# A helical minibinder against an antibiotic biosynthesis monooxygenase

The binder covered a surface of helices, loops and strand on an antibiotic biosynthesis monooxygenase from Nitrososphaeria, where aromatic and aliphatic side chains lay among lysines and arginines. The 93-residue minibinder made most of its contacts through its second helix. All structures and outcomes here were computed, and none was checked by experiment.

Target sequence: MEKTNENSSFRVLATLEAKSESRQELMDFLVSLVIPARKEEGNISYDLYRSTQNPNEFLFDEVWRTKGDFDRHYDSLKSQNNRERVRGLLAKPLEINTYLRVTE

Starting binder, the first lead: NIERRLERRLRIYERQLRVVRRLKRRVRRRIRRLKRRLRRAKRNGGSKALIRRLERMIDKLQDLDMALDQIEYRVEGNEDFTENQLEEERRKS

This is the structural model for those sequences.
């Protein structure tokens, strides 16, 4: 059991649900965000998942060194192009939940 | 009339965002000032009681900052979704 930067890290779970007719378009766009996000200062991991229960639901599981690193990433995602590319594809509002590690 | 209901919702969300963002700025300013006081106390050999008190104050404000972030994320998601509903409604005319 080794200690890593992950033990002091900031975790983010972001859930997006596509309109059925837009699932592929949303998925393609979300995939395109992964590699750039992993290159950002303070990113520890950034992974995209598709729900096994709802094929239109996607989950980002993000780990950042600090809350401030996520805040910077989040502010950059609110740019004109990203908002416009996503807002018409969603069946529900974007949901973001954040977590602090409580175990070692 | 759907359009007017959506416009009214957007105004509510915009007001909520202005309030939350103002509160977040004030909370973060207080955190920064307390962190400076904490650094000075540690540097100048301040009492353990003072250091613990400052740390507790900072912890409580950081909890508040995270709660305000959650409110902001929720309202922003609702606002973006509602803006799209309004755009779709306007295209029908």
């Amino acid at each position: 059991m080794e200690k890593t930067n992950e033990n002091s890290s900031f975790r983010v779970l972001a859930t997006l649900e596509a309109k059925s007719e837009s699932r592929q378009e949303l998925m393609d766009f979300l995939v395109s965000l992964v590699i750039p996000a992993r290159k950002e200062e303070g990113n520890i991991s950034y992974d995209l998942y598709r729900s096994t229960q709802n094929p239109n639901e996607f989950l980002f599981d993000e780990v950042w060194r600090t809350k401030g690193d996520f805040d910077r990433h989040y502010d950059s995602l609110k740019s004109q192009n990203n908002r416009e590319r996503v807002r018409g594809l969603l069946a529900k509002p974007l949901e973001i939940n954040t977590y602090l590690r409580v175990t070692e | 009339n759907i359009e007017r209901r959506l416009e009214r919702r957007l105004r509510i969300y915009e007001r909520q965002l202005r309030v939350v963002r103002r509160l977040k700025r004030r909370v973060r300013r207080r955190i920064r000032r307390l962190k400076r006081r904490l650094r000075r106390a540690k540097r100048n050999g301040g009492s353990k009681a003072l250091i613990r008190r400052l740390e507790r104050m900072i912890d409580k404000l950081q909890d508040l900052d995270m709660a305000l972030d959650q409110i902001e994320y929720r309202v922003e998601g609702n606002e973006d979704f509602t803006e799209n509903q309004l755009e779709e409604e306007r295209r029908k005319s």

## Step 1: Arg74Lys, Glu83Ile, Glu87Asp

Predicted affinity after these edits stood about level with that of the current lead, which was kept. Binder position 83 traded salt bridges with target Arg83 and Arg87 for packing against the latter, and the shorter Asp87 lost its bridge to that arginine. Binder position 74 made no steady contact either way.

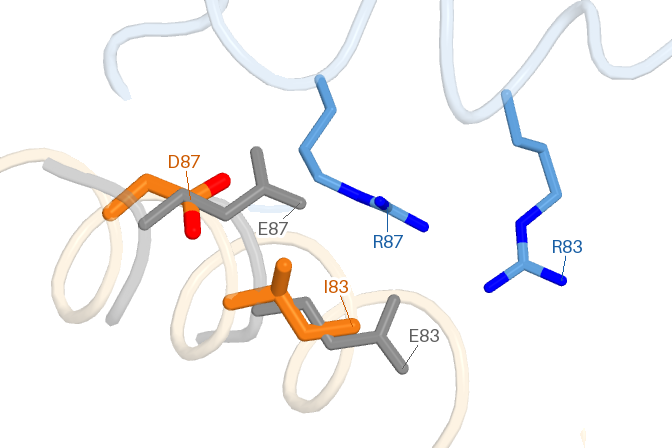
Glu83Ile and Glu87Asp near target Arg83 and Arg87, with old side chains gray, new ones orange and target residues blue. Each close-up shows one of several predicted models, with close polar atoms joined by dashes; some don't hold up in repeat predictions, and the text doesn't count them.

## Step 2: Gly77Arg, Phe81Tyr

This pair pushed predicted binding sharply downward and was dropped. Binder Gly77 had grazed target Pro93 and Leu94, while Phe81 had rested on the target's Ala91–Pro93 loop. The variant could not be placed reliably; a bulky arginine or an added hydroxyl may have crowded that loop.

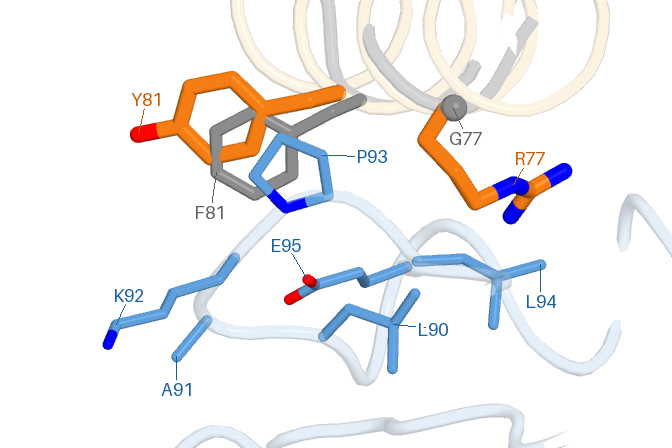
Phe81Tyr and Gly77Arg, overlaid on the earlier pose, beside target Leu90 to Glu95.

## Step 3: Gln62Glu, Asp69Ser, Asn84Ala

The variant's computed affinity came out ahead, and it became the current lead. Binder Ser69 replaced a salt bridge to target Lys67 with a hydrogen bond, removing a negative charge near target Asp71, which plausibly helped. Binder Tyr73 gained a hydrogen bond to that aspartate. Ala84 still packed against target Arg87, and Glu62 had no steady partner. No edit was tested alone.

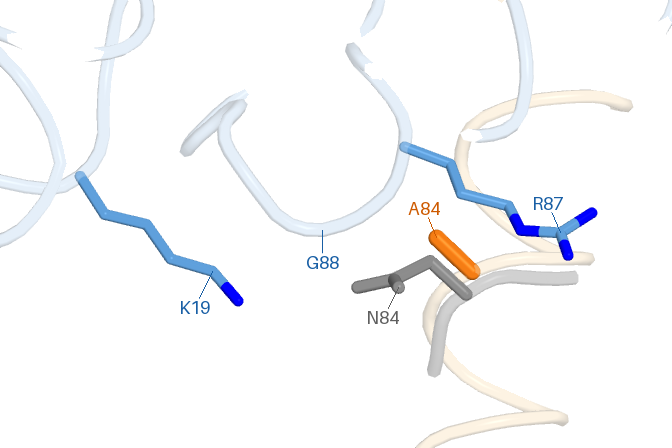
Asn84Ala with target Lys19, Arg87 and Gly88.

## Step 4: Glu76Gln, Phe81Met, Glu83Asn

All told, this variant was predicted to bind far more weakly and was discarded. Binder Glu76 had packed against and hydrogen-bonded to target Tyr74, and paired with target Lys78. Losing its charge or the Phe81 ring may explain why no dependable pose emerged, since Glu83 had only brushed the target.

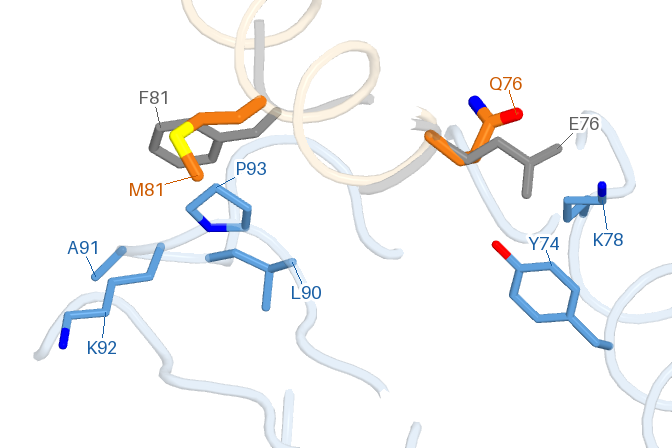
Phe81Met and Glu76Gln, overlaid on the earlier pose, with target Tyr74, Lys78 and Leu90 to Pro93.

## Step 5: Tyr73Arg, Ala84Asn

With these edits, modelled binding was weakened, so the lead stayed. Binder Arg73 still lay against target Phe70, Tyr74 and Ile96 but lacked the hydrogen bond to target Asp71. A flexible, charged chain probably suited this hydrophobic patch less than a ring. Asn84 kept the packing on target Arg87.

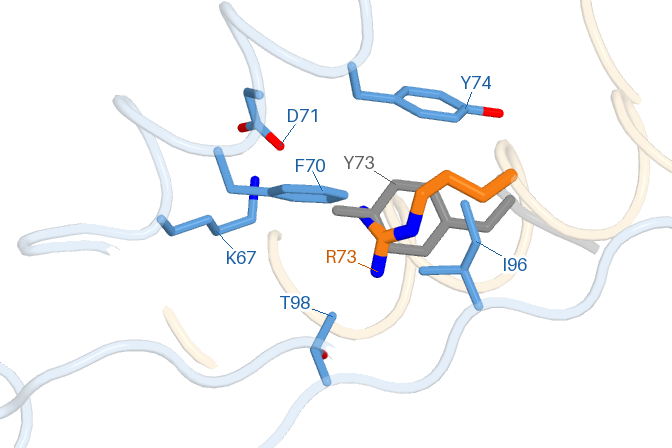
Tyr73Arg among target Phe70, Asp71, Tyr74 and Ile96.

## Step 6: Ser69Trp, Gln70Glu, Tyr73Lys

This variant was predicted to engage the target less strongly than the current lead and was set aside. The pose shifted, with binder Trp69 spreading over target Phe10, Lys67, Phe70, Asp71 and Thr98, and Glu70 hydrogen-bonding to Thr98. Binder Lys73 paired with target Asp71 but left Phe70 and Ile96. The new contacts apparently did not make up for the old fit.

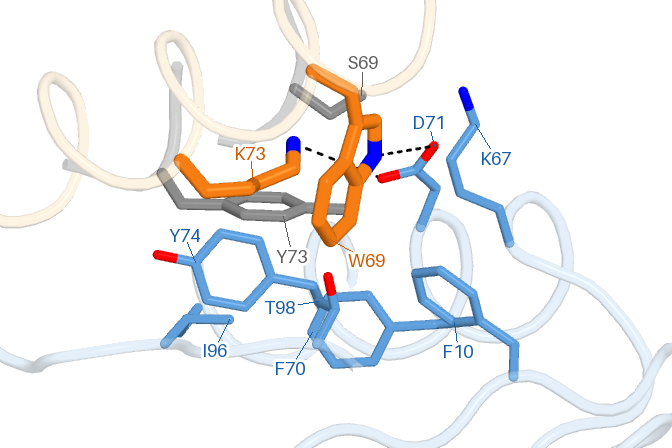
Tyr73Lys and Ser69Trp with target Phe10, Lys67, Phe70, Asp71 and Tyr74.

## Step 7: Asp80Glu, Glu87His

Expected affinity stood roughly level, leaving the lead unchanged. Binder Glu80 lost the salt bridge to target Arg83, and His87 packed against target Arg87 instead of pairing with it. Binder Glu88 also lost its bridge to target Lys19, suggesting that these charge pairs contributed little.

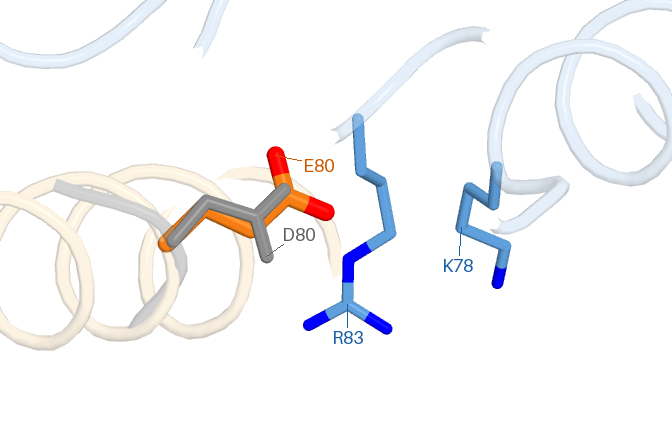
Asp80Glu near target Lys78 and Arg83.

## Step 8: Arg28Ile, Glu87Asp

These edits moved predicted binding essentially nowhere and were not kept. On the binder's first helix, Ile28 gave up both a salt bridge with target Asp71 and a like-charge approach to target Lys67, which may have cancelled out. Binder Asp87 held the bridge to target Arg87 this time.

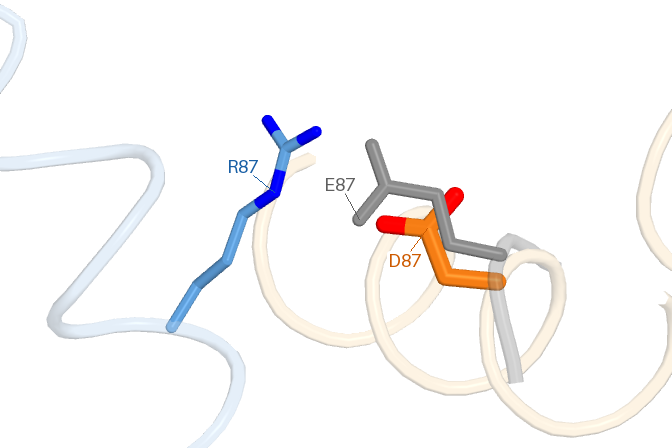
Glu87Asp beside target Arg87.

## Step 9: Asp65Ser, Ala84Lys, Glu88Gln

Set against the current lead, computed affinity came out far behind, and the edits were dropped. They removed the binder acids paired with target Lys67 and Lys19 and put a lysine where alanine had touched target Arg87. Poorer charge matching was a likely cause, though the pose was too uncertain to show it.

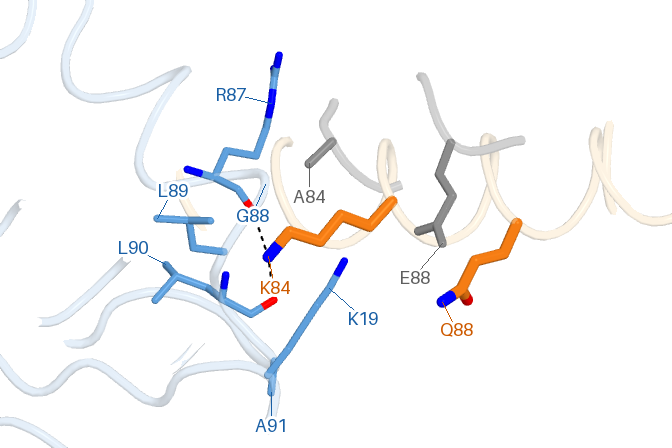
Ala84Lys and Glu88Gln with target Lys19 and Arg87 to Ala91.

## Step 10: Met66Ala, Phe81Ile

Overall, this variant was modelled as binding more weakly and was not adopted. Binder Ala66 scarcely reached target Lys67 and lost Leu100, while Ile81 kept target Lys92 and Pro93 but lost Ala91. Both smaller side chains covered less surface, which probably accounted for the decline.

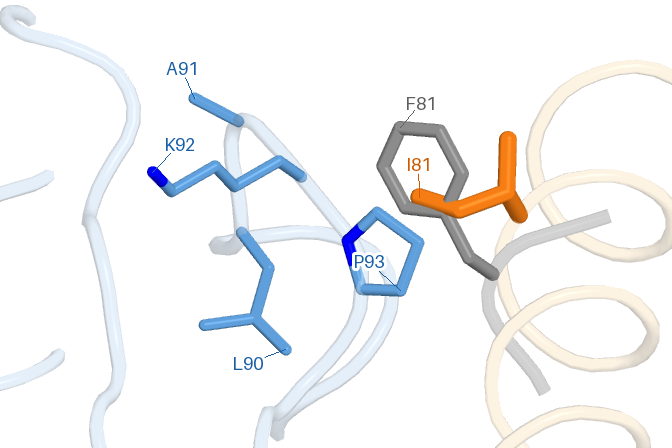
Phe81Ile against target Leu90 to Pro93.

## Step 11: Phe81Trp, Glu83Arg, Ala84Phe

Introducing these edits weakened predicted binding, and the lead remained. Binder Trp81 touched the same loop residues as phenylalanine, Phe84 reached target Gly88 as well as Arg87, and the binder's new Arg83 found no steady partner. Binder Glu76 stopped packing on target Tyr74, but the contacts gave no clear explanation.

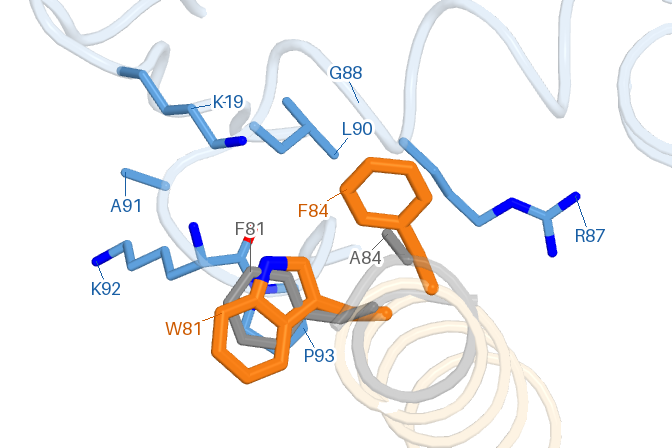
Phe81Trp and Ala84Phe with target Arg87, Gly88 and Leu90 to Pro93.

## Step 12: Tyr73Phe, Asn78Asp, Glu88Gln

In the model, this variant engaged the target far less strongly, so it was discarded. Binder Phe73 kept its hydrophobic contacts but could not hydrogen-bond to target Asp71. Gln88 lost the salt bridge to target Lys19, and Asp78, like the asparagine, only skimmed target Pro93. These modest changes did not explain so large a drop.

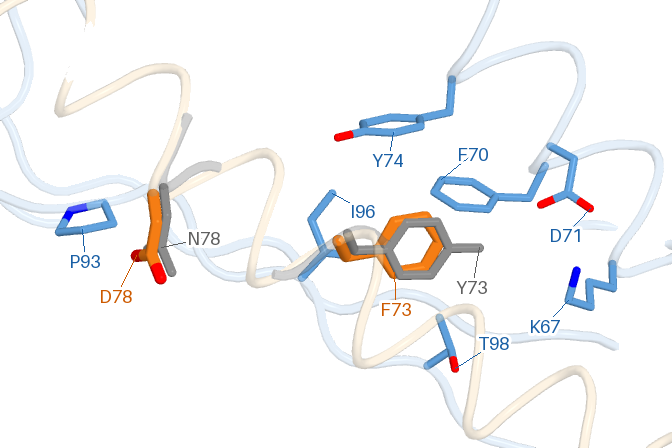
Tyr73Phe and Asn78Asp with target Phe70, Asp71, Tyr74, Pro93 and Ile96.

## Step 13: Tyr73Asn, Glu76Leu

Predicted affinity stood far below that of the current lead, which was retained. The small, polar binder Asn73 lost target Phe70 and hardly reached Tyr74 or Ile96. Leu76 gave up the hydrogen bond to target Tyr74 and the salt bridge to Lys78. Together, the edits seemed to strip the middle of the interface.

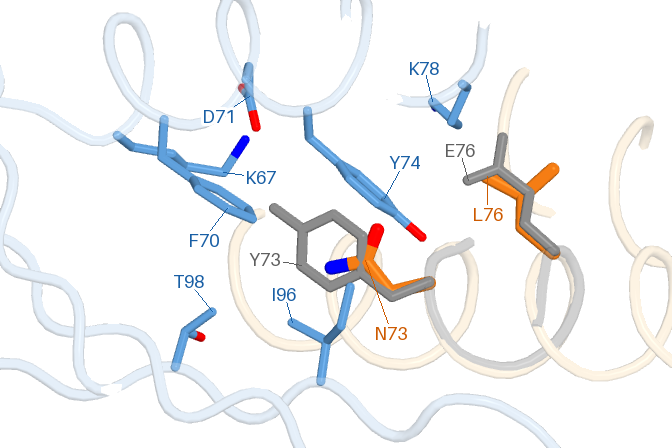
Tyr73Asn and Glu76Leu with target Phe70, Tyr74, Lys78 and Ile96.

## Step 14: Arg21Phe, Met66Ile

This pair pushed computed binding upward and was carried forward as the current lead. Binder Phe21 made no steady contact but removed a positive charge near target Lys78. Ile66 kept the packing on target Lys67 while losing Leu100, and binder Gln70 hydrogen-bonded to target Thr98. Relief of repulsion may have helped, although neither edit was isolated.

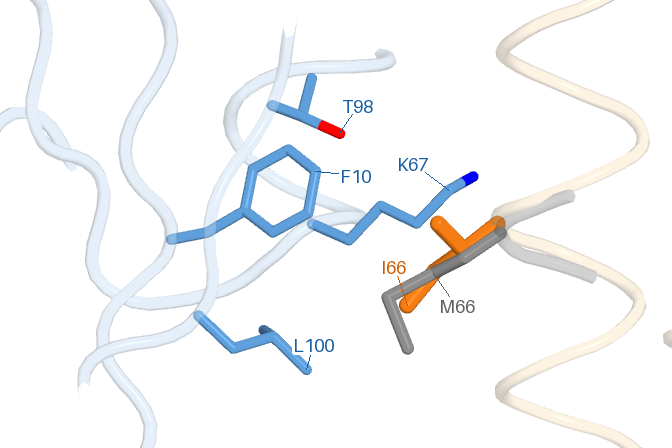
Met66Ile with target Phe10, Lys67, Thr98 and Leu100.

## Step 15: Arg74Lys, Glu83Ile

The variant's expected affinity came out about even, and the lead stayed. Binder Ile83 packed against target Arg87 as the glutamate had, suggesting that charge mattered little there. Binder position 74 again had no steady contact.

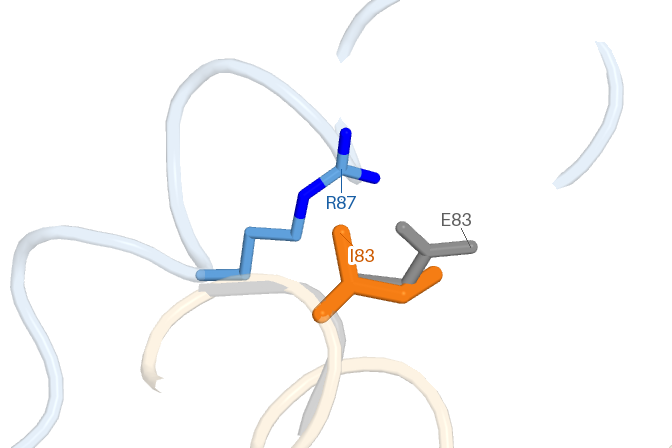
Glu83Ile beside target Arg87.

## Step 16: Asp59Trp, Arg74Lys

On balance, this variant was predicted to bind no differently and was not kept. Binder Trp59 brushed target Glu2, Lys3 and Asn5, where aspartate had made no steady contact, while Lys74 remained unengaged. Binder Lys42 stopped packing on target Glu2.

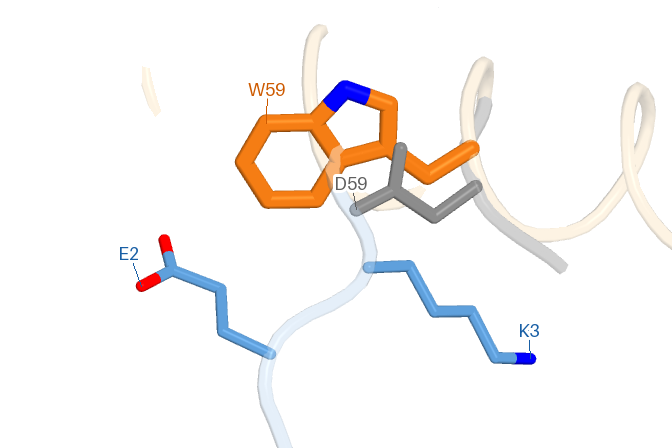
Asp59Trp near target Glu2 and Lys3.

## Step 17: Asn44Arg, Asp59Trp, Glu83Ile

These edits left modelled binding essentially unchanged, so the lead stood. Binder Trp59 packed on target Thr4, Asp63 hydrogen-bonded to target Asn5, and Ile83 stayed against target Arg87. Binder Arg44 had no steady partner. The target's N-terminal tail, possibly flexible, seemed to offer little.

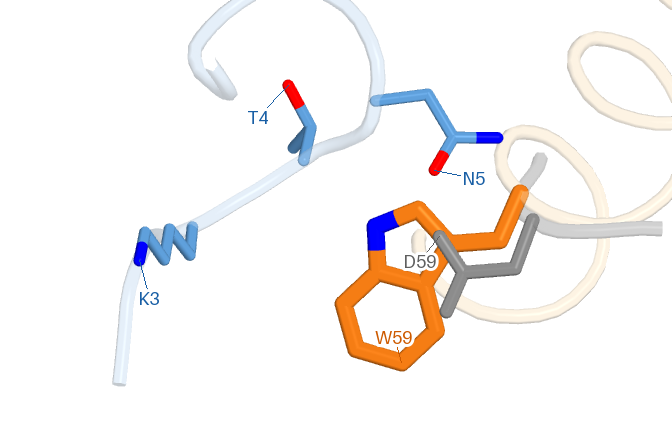
Asp59Trp with target Lys3, Thr4 and Asn5.

## The final design

The best design came from step 14 and carried Arg21Phe, Gln62Glu, Met66Ile, Asp69Ser and Asn84Ala. It was predicted to bind better than the start, with a confidently modelled interface.

Final binder: NIERRLERRLRIYERQLRVVFRLKRRVRRRIRRLKRRLRRAKRNGGSKALIRRLERMIDKLEDLDIALSQIEYRVEGNEDFTEAQLEEERRKS

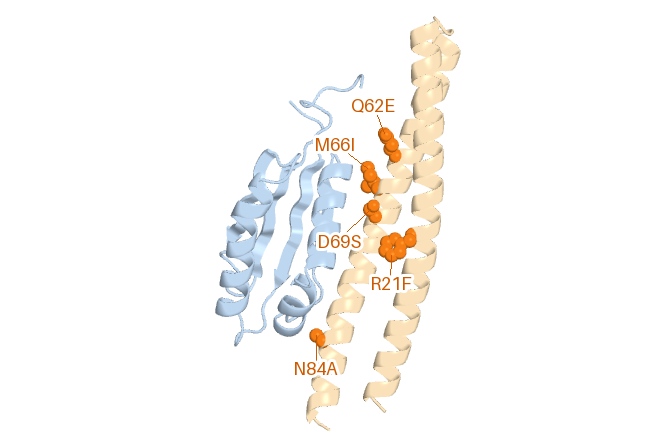
The final complex, with the target pale blue, the binder pale orange and side chains that differ from the start as orange spheres.

## What this target wants

The predictions favored binder Tyr73 on target Phe70, Tyr74 and Ile96, Glu76 against target Tyr74 and Lys78, and Phe81 on the target's Ala91–Pro93 loop. Every variant replacing one of these fared worse, though always with other edits present.

Around that core, they favored an acid at binder 65, a medium-sized hydrophobic residue at 66 and a small neutral hydrogen-bonding residue at 69, all facing target Lys67. Small residues at binder 77 and 84 and an uncharged one at 21 also fitted the results. Binder positions 28, 44, 59, 74, 80, 83 and 87 tolerated the substitutions tried, without predicted gain.

The models argued against crowding the target loop, removing several binder acids at once, or placing positive charge against the target's lysines and arginines.